# Substitutions in a nanobody designed against a DUF2288 protein

The target was a DUF2288 domain-containing protein from Hahellaceae, and the sequence used may represent a single domain of it. The site spanned an N-terminal helix, the start of another helix, and adjoining strands and loops. The binder was a nanobody (VHH) of 114 residues. All structures and outcomes were predicted computationally, not measured by experiment.

Target sequence: MTSDTQAHLAKLLEQTALIHWDELQVHFARGALIRVADNVDLVETALSIVKNDTAAVKGLQALKQLDAPNDDDARAWADQNPEFWALVIAPWVLIQGPIPPKE

Starting nanobody sequence: QVQLQESGGGLVQAGGSLRLSCAASGSTGNIRYMGWYRQAPGKQREFVAISSRTYDYLAGSVKGRFTISRDNAKNTVYLQMNSLEPEDTAVYYCNVRSGGGEYWGQGTQVTVSA

Folding the sequences together gives this model.
């Protein structure tokens, strides 16, 4: 992995934040949420999208590692208002989670 | 829930070296990123280094002098600090990001004397 790629990944990581569902549901409503599987690196996924790496993105889709939340998810999360790791890659918002509630 | 224990700080002469360690315990199976930030008195906390499963990155101000490494079997991240300068004096904080949230260590003092 090159020095420039590492710097780009670090910058994307710095832009990643914990965001509650109530701030994300507007993006759900406009169809902009991409849910990244918990076993996949969120920031590396974001980089693949930013760099238009179509093969990498298609590979993740084929493995069901990227999907969109459905209406059942949105209903459950509206009730619980959980946090997600979130990263904006316009026009998309990538999310990973939800984060389990703290004790 | 993740608990962090930092060690390795102290007082060192300029030009010297220190190695910081941060061991994570508890619900560690979903740790994604481990890293280091530092804060000098009266200043904002600044990024020092981060290690993921696939990449490492160090801030420009410490590149070439510091290295970061990770022992995944022990859930421990290390910061090797060489060629220390008085400007490196700060409290160093371990940071962990996981599927369970974000966690910070209590901080360990590093003091570099001229």
């Amino acid at each position: 992995m090159t020095s420039d790629t590492q710097a780009h990944l670090a910058k994307l990581l710095e832009q990643t934040a914990l965001i509650h569902w109530d701030e994300l549901q507007v993006h759900f409503a406009r169809g902009a949420l991409i849910r990244v599987a918990d076993n996949v690196d969120l920031v590396e996924t974001a980089l693949s999208i930013v760099k238009n790496d179509t093969a990498a993105v298609k590979g993740l889709q084929a493995l069901k590692q990227l999907d969109a939340p459905n209406d059942d998810d949105a209903r459950a999360w509206a009730d619980q208002n959980p946090e997600f790791w979130a990263l904006v890659i316009a026009p998309w918002v990538l999310i990973q989670g939800p984060i389990p509630p703290k004790e | 829930q993740v608990q962090l224990q930092e060690s390795g700080g102290g007082l060192v002469q300029a030009g010297g070296s220190l190695r910081l360690s941060c061991a994570a315990s508890g619900s560690t199976g979903n740790i994604r990123y481990m890293g280091w930030y530092r804060q000098a008195p009266g200043k904002q906390r600044e990024f020092v280094a981060i290690s993921s499963r696939t990449y490492d990155y160090l801030a420009g101000s410490v590149k070439g002098r510091f290295t970061i490494s990770r022992d995944n079997a022990k859930n421990t991240v290390y910061l090797q600090m060489n060629s220390l300068e008085p400007e490196d004096t700060a409290v160093y904080y371990c940071n962990v990001r996981s599927g369970g949230g974000e966690y910070w260590g209590q901080g360990t003092q590093v003091t570099v004397s001229a």

Residues are numbered sequentially along each chain, without an antibody numbering scheme. The site offered nonpolar side chains, including target L9, A10, L13 and W85, alongside the acidic D38, D41 and E44. Each round was compared with the reference, meaning the best design up to that point, which was initially the starting nanobody.

## Round 1: S52R/T54I

The paired CDR2 substitutions S52R/T54I were strongly disfavored by the calculation. In the reference, binder S52 only grazed target D41, while binder T54 lay against target E44 and hydrogen-bonded to it. The variant could not be placed on the target with confidence. Isoleucine cannot make threonine's side-chain hydrogen bond, and arginine needs far more room than serine, but this round could not separate the two effects. Neither substitution was kept.

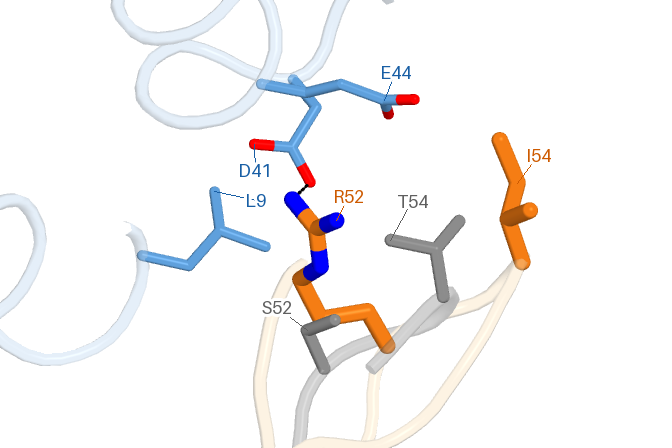
S52R/T54I near target L9, D41 and E44, with old side chains in gray, new ones in orange and target residues in blue. These views use one predicted model apiece and draw its polar contacts as dashes; some don't hold up in repeat predictions, and the text doesn't count them.

## Round 2: T28I

Computed binding was essentially unchanged by T28I in CDR1. Neither threonine nor isoleucine made a persistent contact with the target, so the added nonpolar surface apparently had nothing to rest against. The reference kept T28.

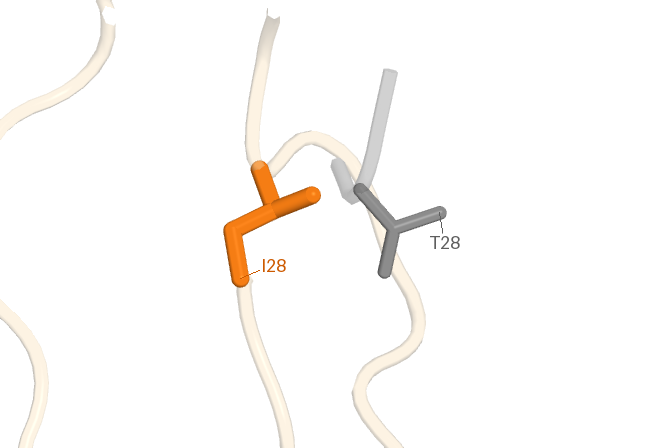
T28I, with no target residue close enough to be drawn.

## Round 3: Y55L

With Y55L in CDR2, computed binding went down sharply. Binder Y55 had nestled against target M1, L9 and E44, whereas the leucine variant had no reliable bound model. Tyrosine's broad ring and polar tip suit a surface that mixes nonpolar and acidic groups. Leucine retains the hydrophobicity, but probably lacked the reach and shape to span this patch, and it was discarded.

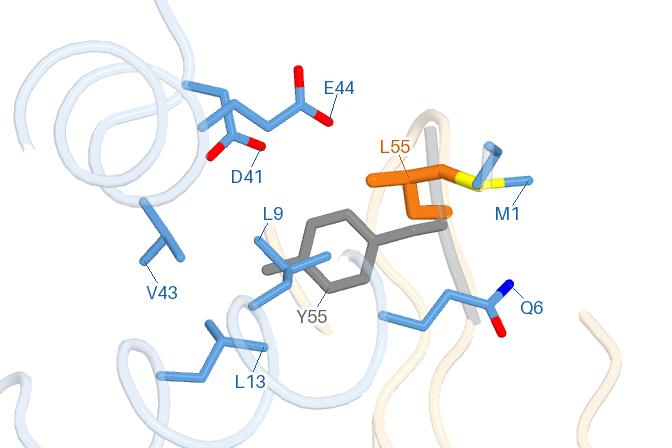
Y55L among target M1, Q6, L9, L13, D41, V43 and E44.

## Round 4: G101V

The CDR3 variant G101V was expected to be a much weaker binder. Binder G101 made only glancing contact with target W85 and I99, yet with valine the binding mode became uncertain. Glycine fits tight spaces and allows backbone angles that are difficult for a β-branched residue, and either property may have mattered here. The glycine was retained.

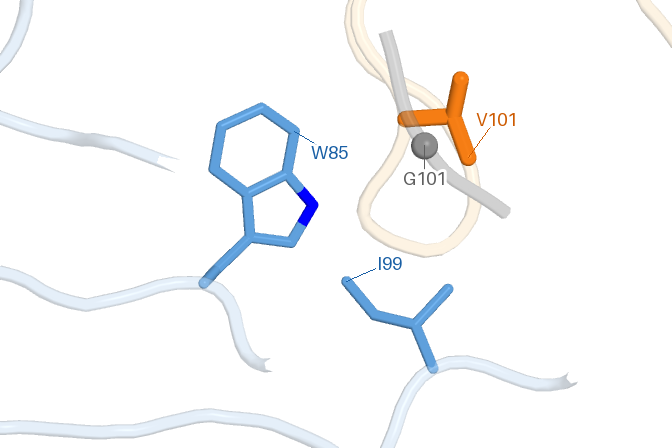
G101V beside target W85 and I99.

## Round 5: Y33S

Y33S in CDR1 was expected to hurt binding severely. Binder Y33 had rested against target L13 and D41 and formed a hydrogen bond with D41. No convincing complex was obtained with serine. Although serine also carries a hydroxyl, it holds that group close to the backbone, so it probably could neither reach the aspartate nor replace the ring's contact with the leucine. Y33 stayed in place.

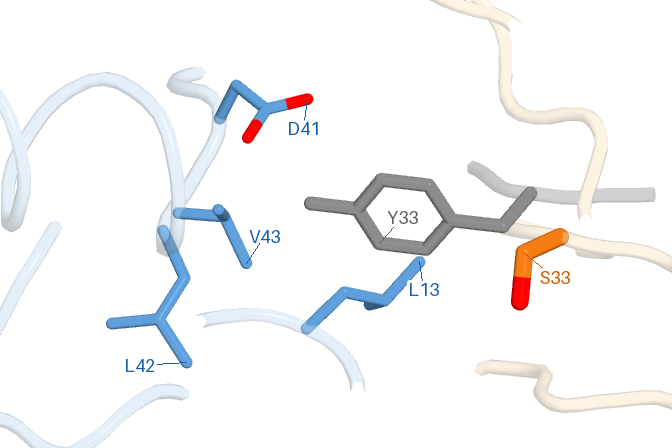
Y33S near target L13, D41, L42 and V43.

## Round 6: G29S

Computed binding went up with G29S in CDR1. Binder position 29 had no lasting contact with the target before or after the substitution, so the contacts did not explain the gain. Serine may have restricted the flexibility of the loop that carries binder R32 and Y33, although this was only a conjecture. The G29S design became the reference.

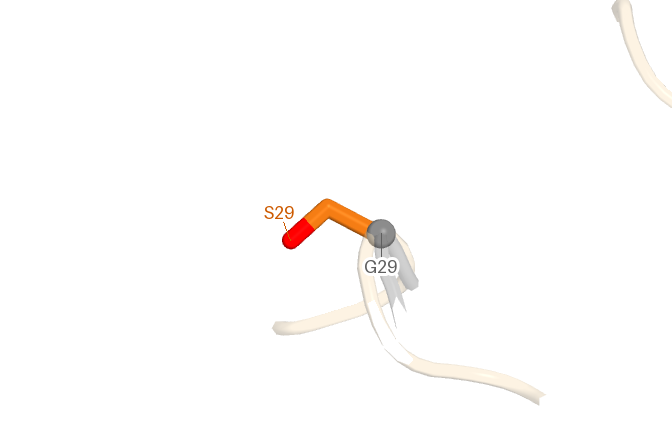
G29S, with no target residue within drawing range.

## Round 7: S52Y/Y55I

Combining S52Y and Y55I in CDR2 lowered computed binding greatly. The pair put a large ring where binder S52 had just brushed target D41, and removed the ring that had covered target M1, L9 and E44. The variant's position on the target was left unresolved. The result was consistent with round 3, in which an aliphatic residue also replaced Y55, but crowding at position 52 could have contributed as well. The pair was not carried forward.

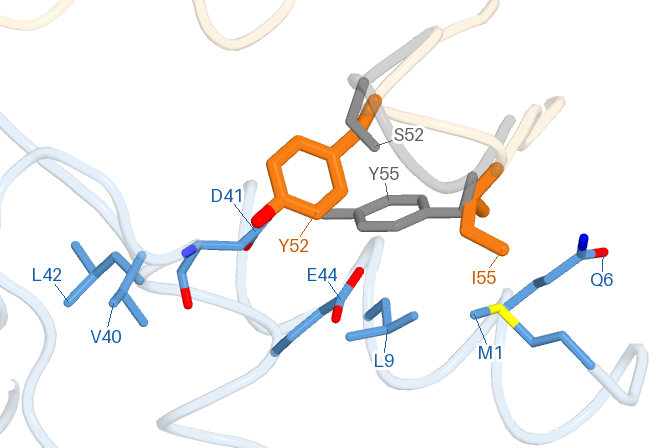
S52Y/Y55I laid onto the earlier design's pose, with target M1, Q6, L9, V40, D41, L42 and E44.

## Round 8: R97F

The calculation strongly disfavored R97F in CDR3. In the reference, binder R97 hydrogen-bonded to the backbone of target L13 and T16 and lay against L13 and W85. Phenylalanine gave no dependable model of the complex. An aromatic ring might seem suited to leucine and tryptophan neighbors, but it cannot donate hydrogen bonds to backbone carbonyls. Arginine probably fitted because it offered both a flexible hydrocarbon stem and a polar end, and it was retained.

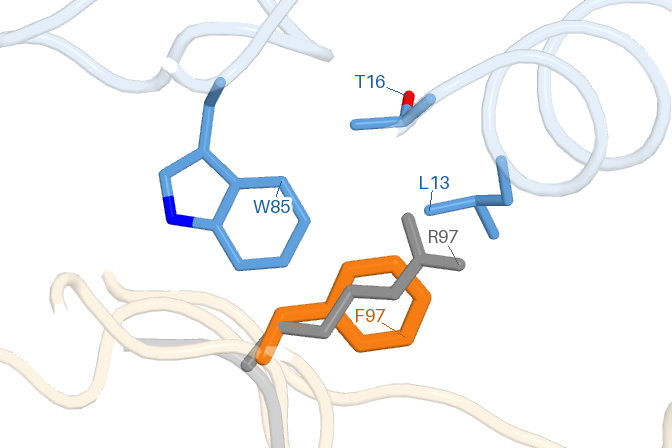
R97F with target L13, T16 and W85.

## Round 9: S52R

On its own, S52R in CDR2 was expected to give a far weaker binder. The slight contact between binder S52 and target D41 gave way to a complex that could not be modelled with confidence. A positive charge near target D41 and E44 was attractive in principle, but the long side chain may not have fitted. S52R was thus damaging without T54I, whose own effect remained unknown. The reference was unchanged.

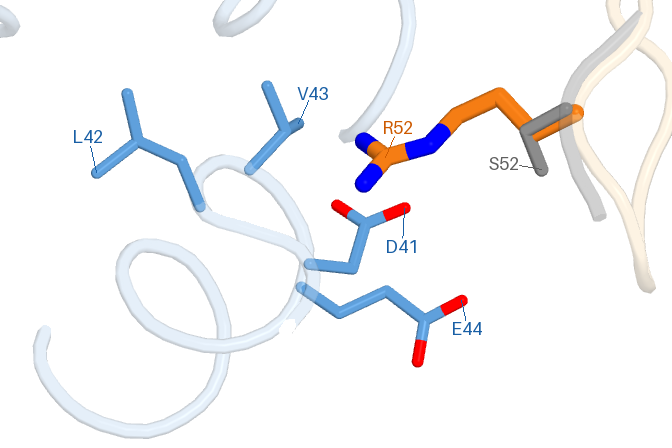
S52R laid onto the earlier design's pose, near target D41, L42, V43 and E44.

## Round 10: G99V

Computed binding fell steeply with G99V in CDR3. Binder G99 had only skimmed target I99 and P100, and the valine variant had no well-defined placement. As at binder position 101, the sparse contacts said little about the cause, which may have been limited space or a backbone conformation that required glycine. The substitution was dropped.

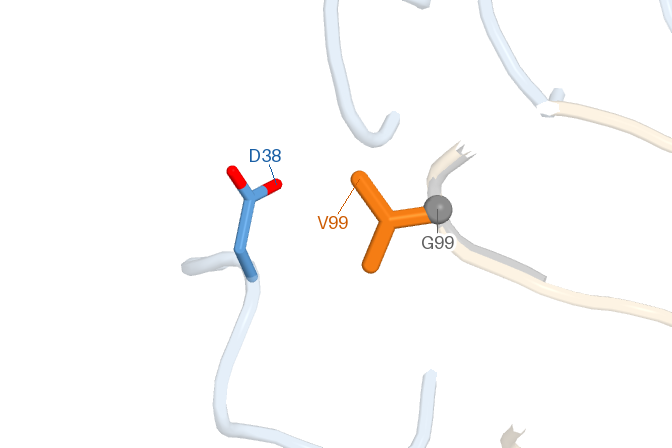
G99V near target D38.

## Round 11: G99L

G99L, at the same CDR3 position, was heavily disfavored by the calculation. In place of glycine's light contact with target I99 and P100, leucine yielded no trustworthy binding mode. Leucine is not β-branched, so the branching of valine was unlikely to be the whole explanation for round 10. Added bulk was common to both variants, and G99 was again retained.

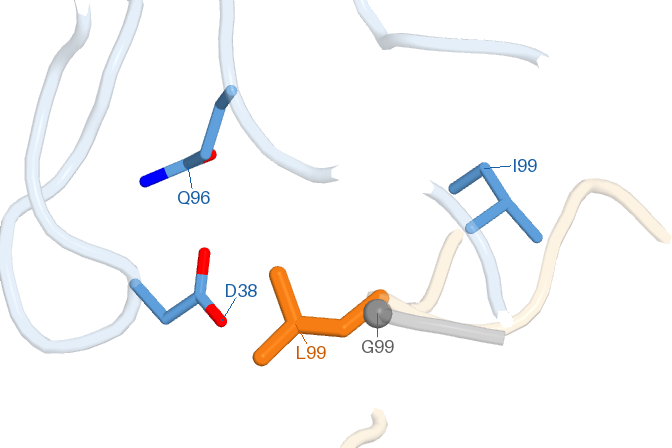
G99L beside target D38, Q96 and I99.

## Round 12: S52T

The conservative CDR2 substitution S52T was expected to hurt binding considerably. Threonine made the same marginal contact with target D41 as serine had. Elsewhere, however, binder R97 lost its packing against target L13 and its hydrogen bond to the backbone of target T16. The extra methyl group may have shifted how the nanobody sat on the site. Together with the arginine and tyrosine variants, this suggested that position 52 had little room for anything larger than serine, which was kept.

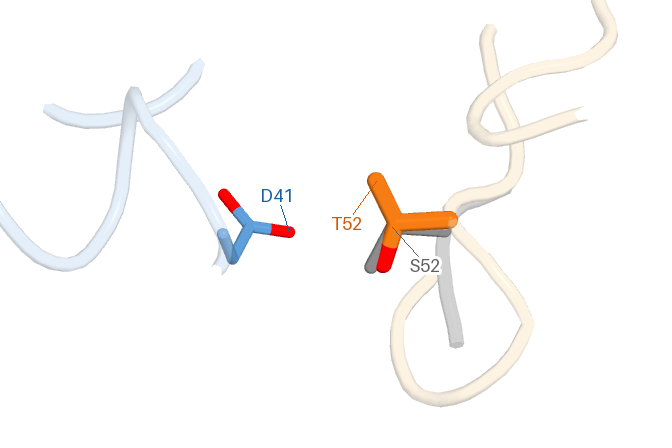
S52T next to target D41.

## Round 13: R32L

R32L in CDR1 sent computed binding far down. Binder R32 had formed a salt bridge with target D38 and a hydrogen bond to its backbone, while also lying against target Q96 and hydrogen-bonding to it. The leucine variant could not be positioned reliably. Leucine has neither a charge nor side-chain donors, so the loss of this polar network was the likely cause. The arginine remained.

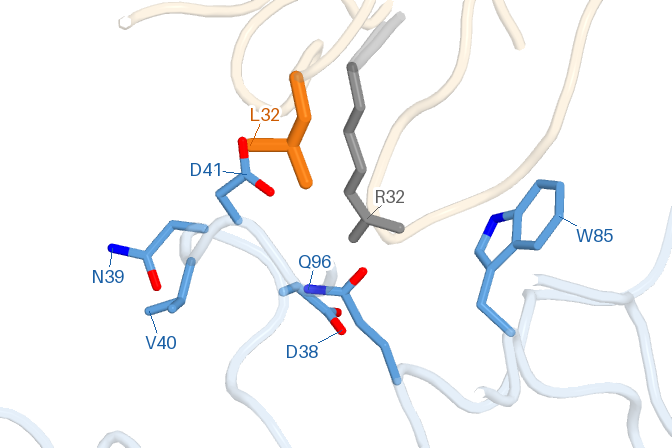
R32L with target D38, N39, V40, D41, W85 and Q96.

## Round 14: Y57I

With Y57I in CDR2, computed binding went up markedly. Binder Y57 had lain against Q6, A7 and A10 of the target's N-terminal helix, whereas isoleucine contacted L9 and A10. Nearby, binder Y55 gained both packing and a hydrogen bond with target D41. Two hydrogen bonds were lost, one from binder T54 to target E44 and one from binder R97 to the backbone of target T16.

The compact aliphatic side chain probably matched the nonpolar face of the helix better and let CDR2 settle toward D41. The gain also suggested that loss of the T16 bond did not by itself account for round 12. This design, carrying G29S/Y57I, became the reference.

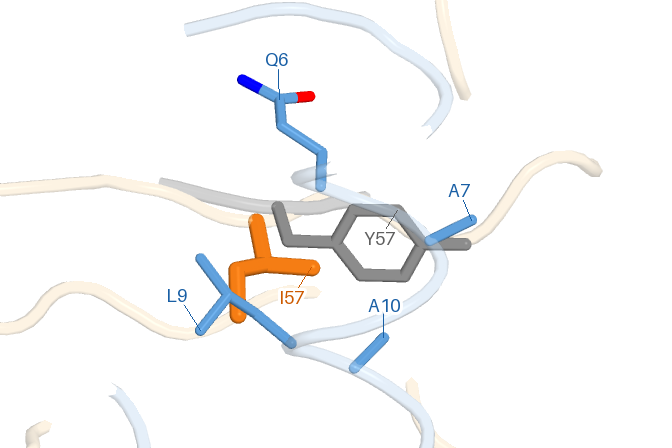
Y57I against target Q6, A7, L9 and A10.

## Round 15: G99D

The CDR3 variant G99D was expected to bind much more weakly. Where binder G99 had lightly touched target I99 and P100, aspartate brought a negative charge close to target D38. Binder R32 also lost its hydrogen bond to the backbone of D38. Repulsion probably contributed, but the uncharged valine and leucine had fared badly too, so a need for glycine's small size or flexibility was the more general inference. G99D was not kept.

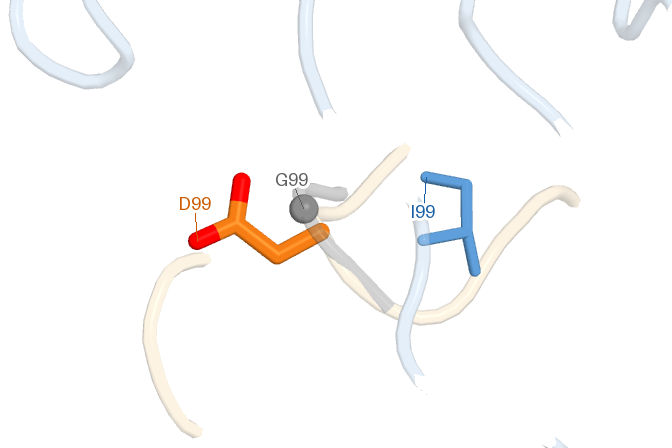
G99D near target I99.

## Round 16: D56P/G100L

D56P in CDR2 and G100L in CDR3 were together favored by the calculation. Binder P56 preserved the backbone hydrogen bond that D56 had made with target Q6. Binder L100 rested against target P100, where glycine had made only faint contact with I99 and P100. In addition, binder Y33 gained packing against target V43 and a hydrogen bond to its backbone.

Proline may have stiffened CDR2, and leucine offered a nonpolar partner for the target's proline ring. Neither was tested alone, so the gain could not be assigned to one of them. Both were carried forward.

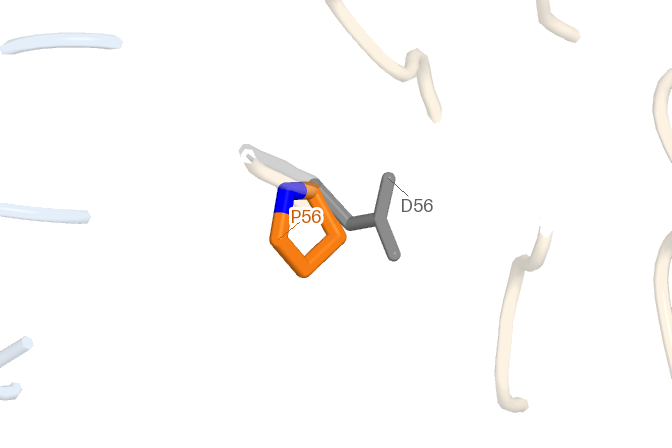
D56P, with no target residue near enough to be shown.

## Final design

The best design overall was G29S/D56P/Y57I/G100L. Its interface was modelled with confidence, and it was expected to be a much stronger binder than the starting nanobody.

Final nanobody sequence: QVQLQESGGGLVQAGGSLRLSCAASGSTSNIRYMGWYRQAPGKQREFVAISSRTYPILAGSVKGRFTISRDNAKNTVYLQMNSLEPEDTAVYYCNVRSGLGEYWGQGTQVTVSA

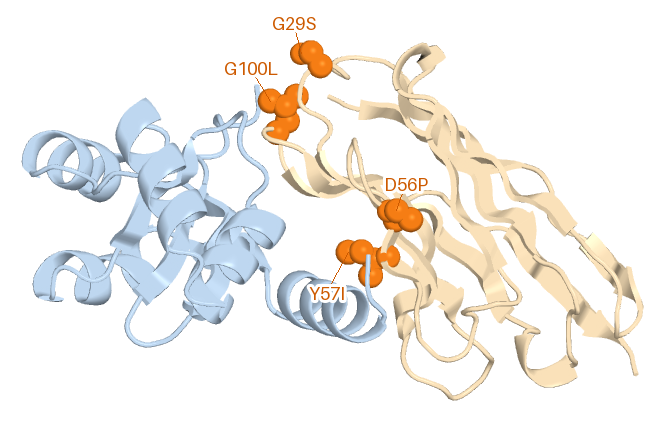
The whole final complex, with the target in pale blue, the binder in pale orange and side chains that differ from the start as orange spheres.

## What the predictions favored at this site

The predictions favored long side chains that combined packing with hydrogen bonding. On the binder, these were R32 at target D38 and Q96, Y33 at D41 and V43, Y55 across M1, L9, D41 and E44, and R97 at L13 and W85. Every replacement tried at these positions lowered computed binding sharply.

Along the target's N-terminal helix, the calculation preferred isoleucine to tyrosine at binder position 57, facing L9 and A10. In the final model, binder F47 and I50 also covered target L13, and binder S98 and E102 engaged target W85, although none of these four was varied. Serine was favored at binder position 29 without a direct contact, and binder P56 and L100 were supported only as a pair.

The predictions argued against enlarging binder S52, G99 or G101, even though these residues made little contact, and against placing a negative charge near target D38. Overall, they favored keeping the two arginines and two tyrosines that anchored the interface, leaving those three small residues intact, and matching the helix with compact nonpolar side chains.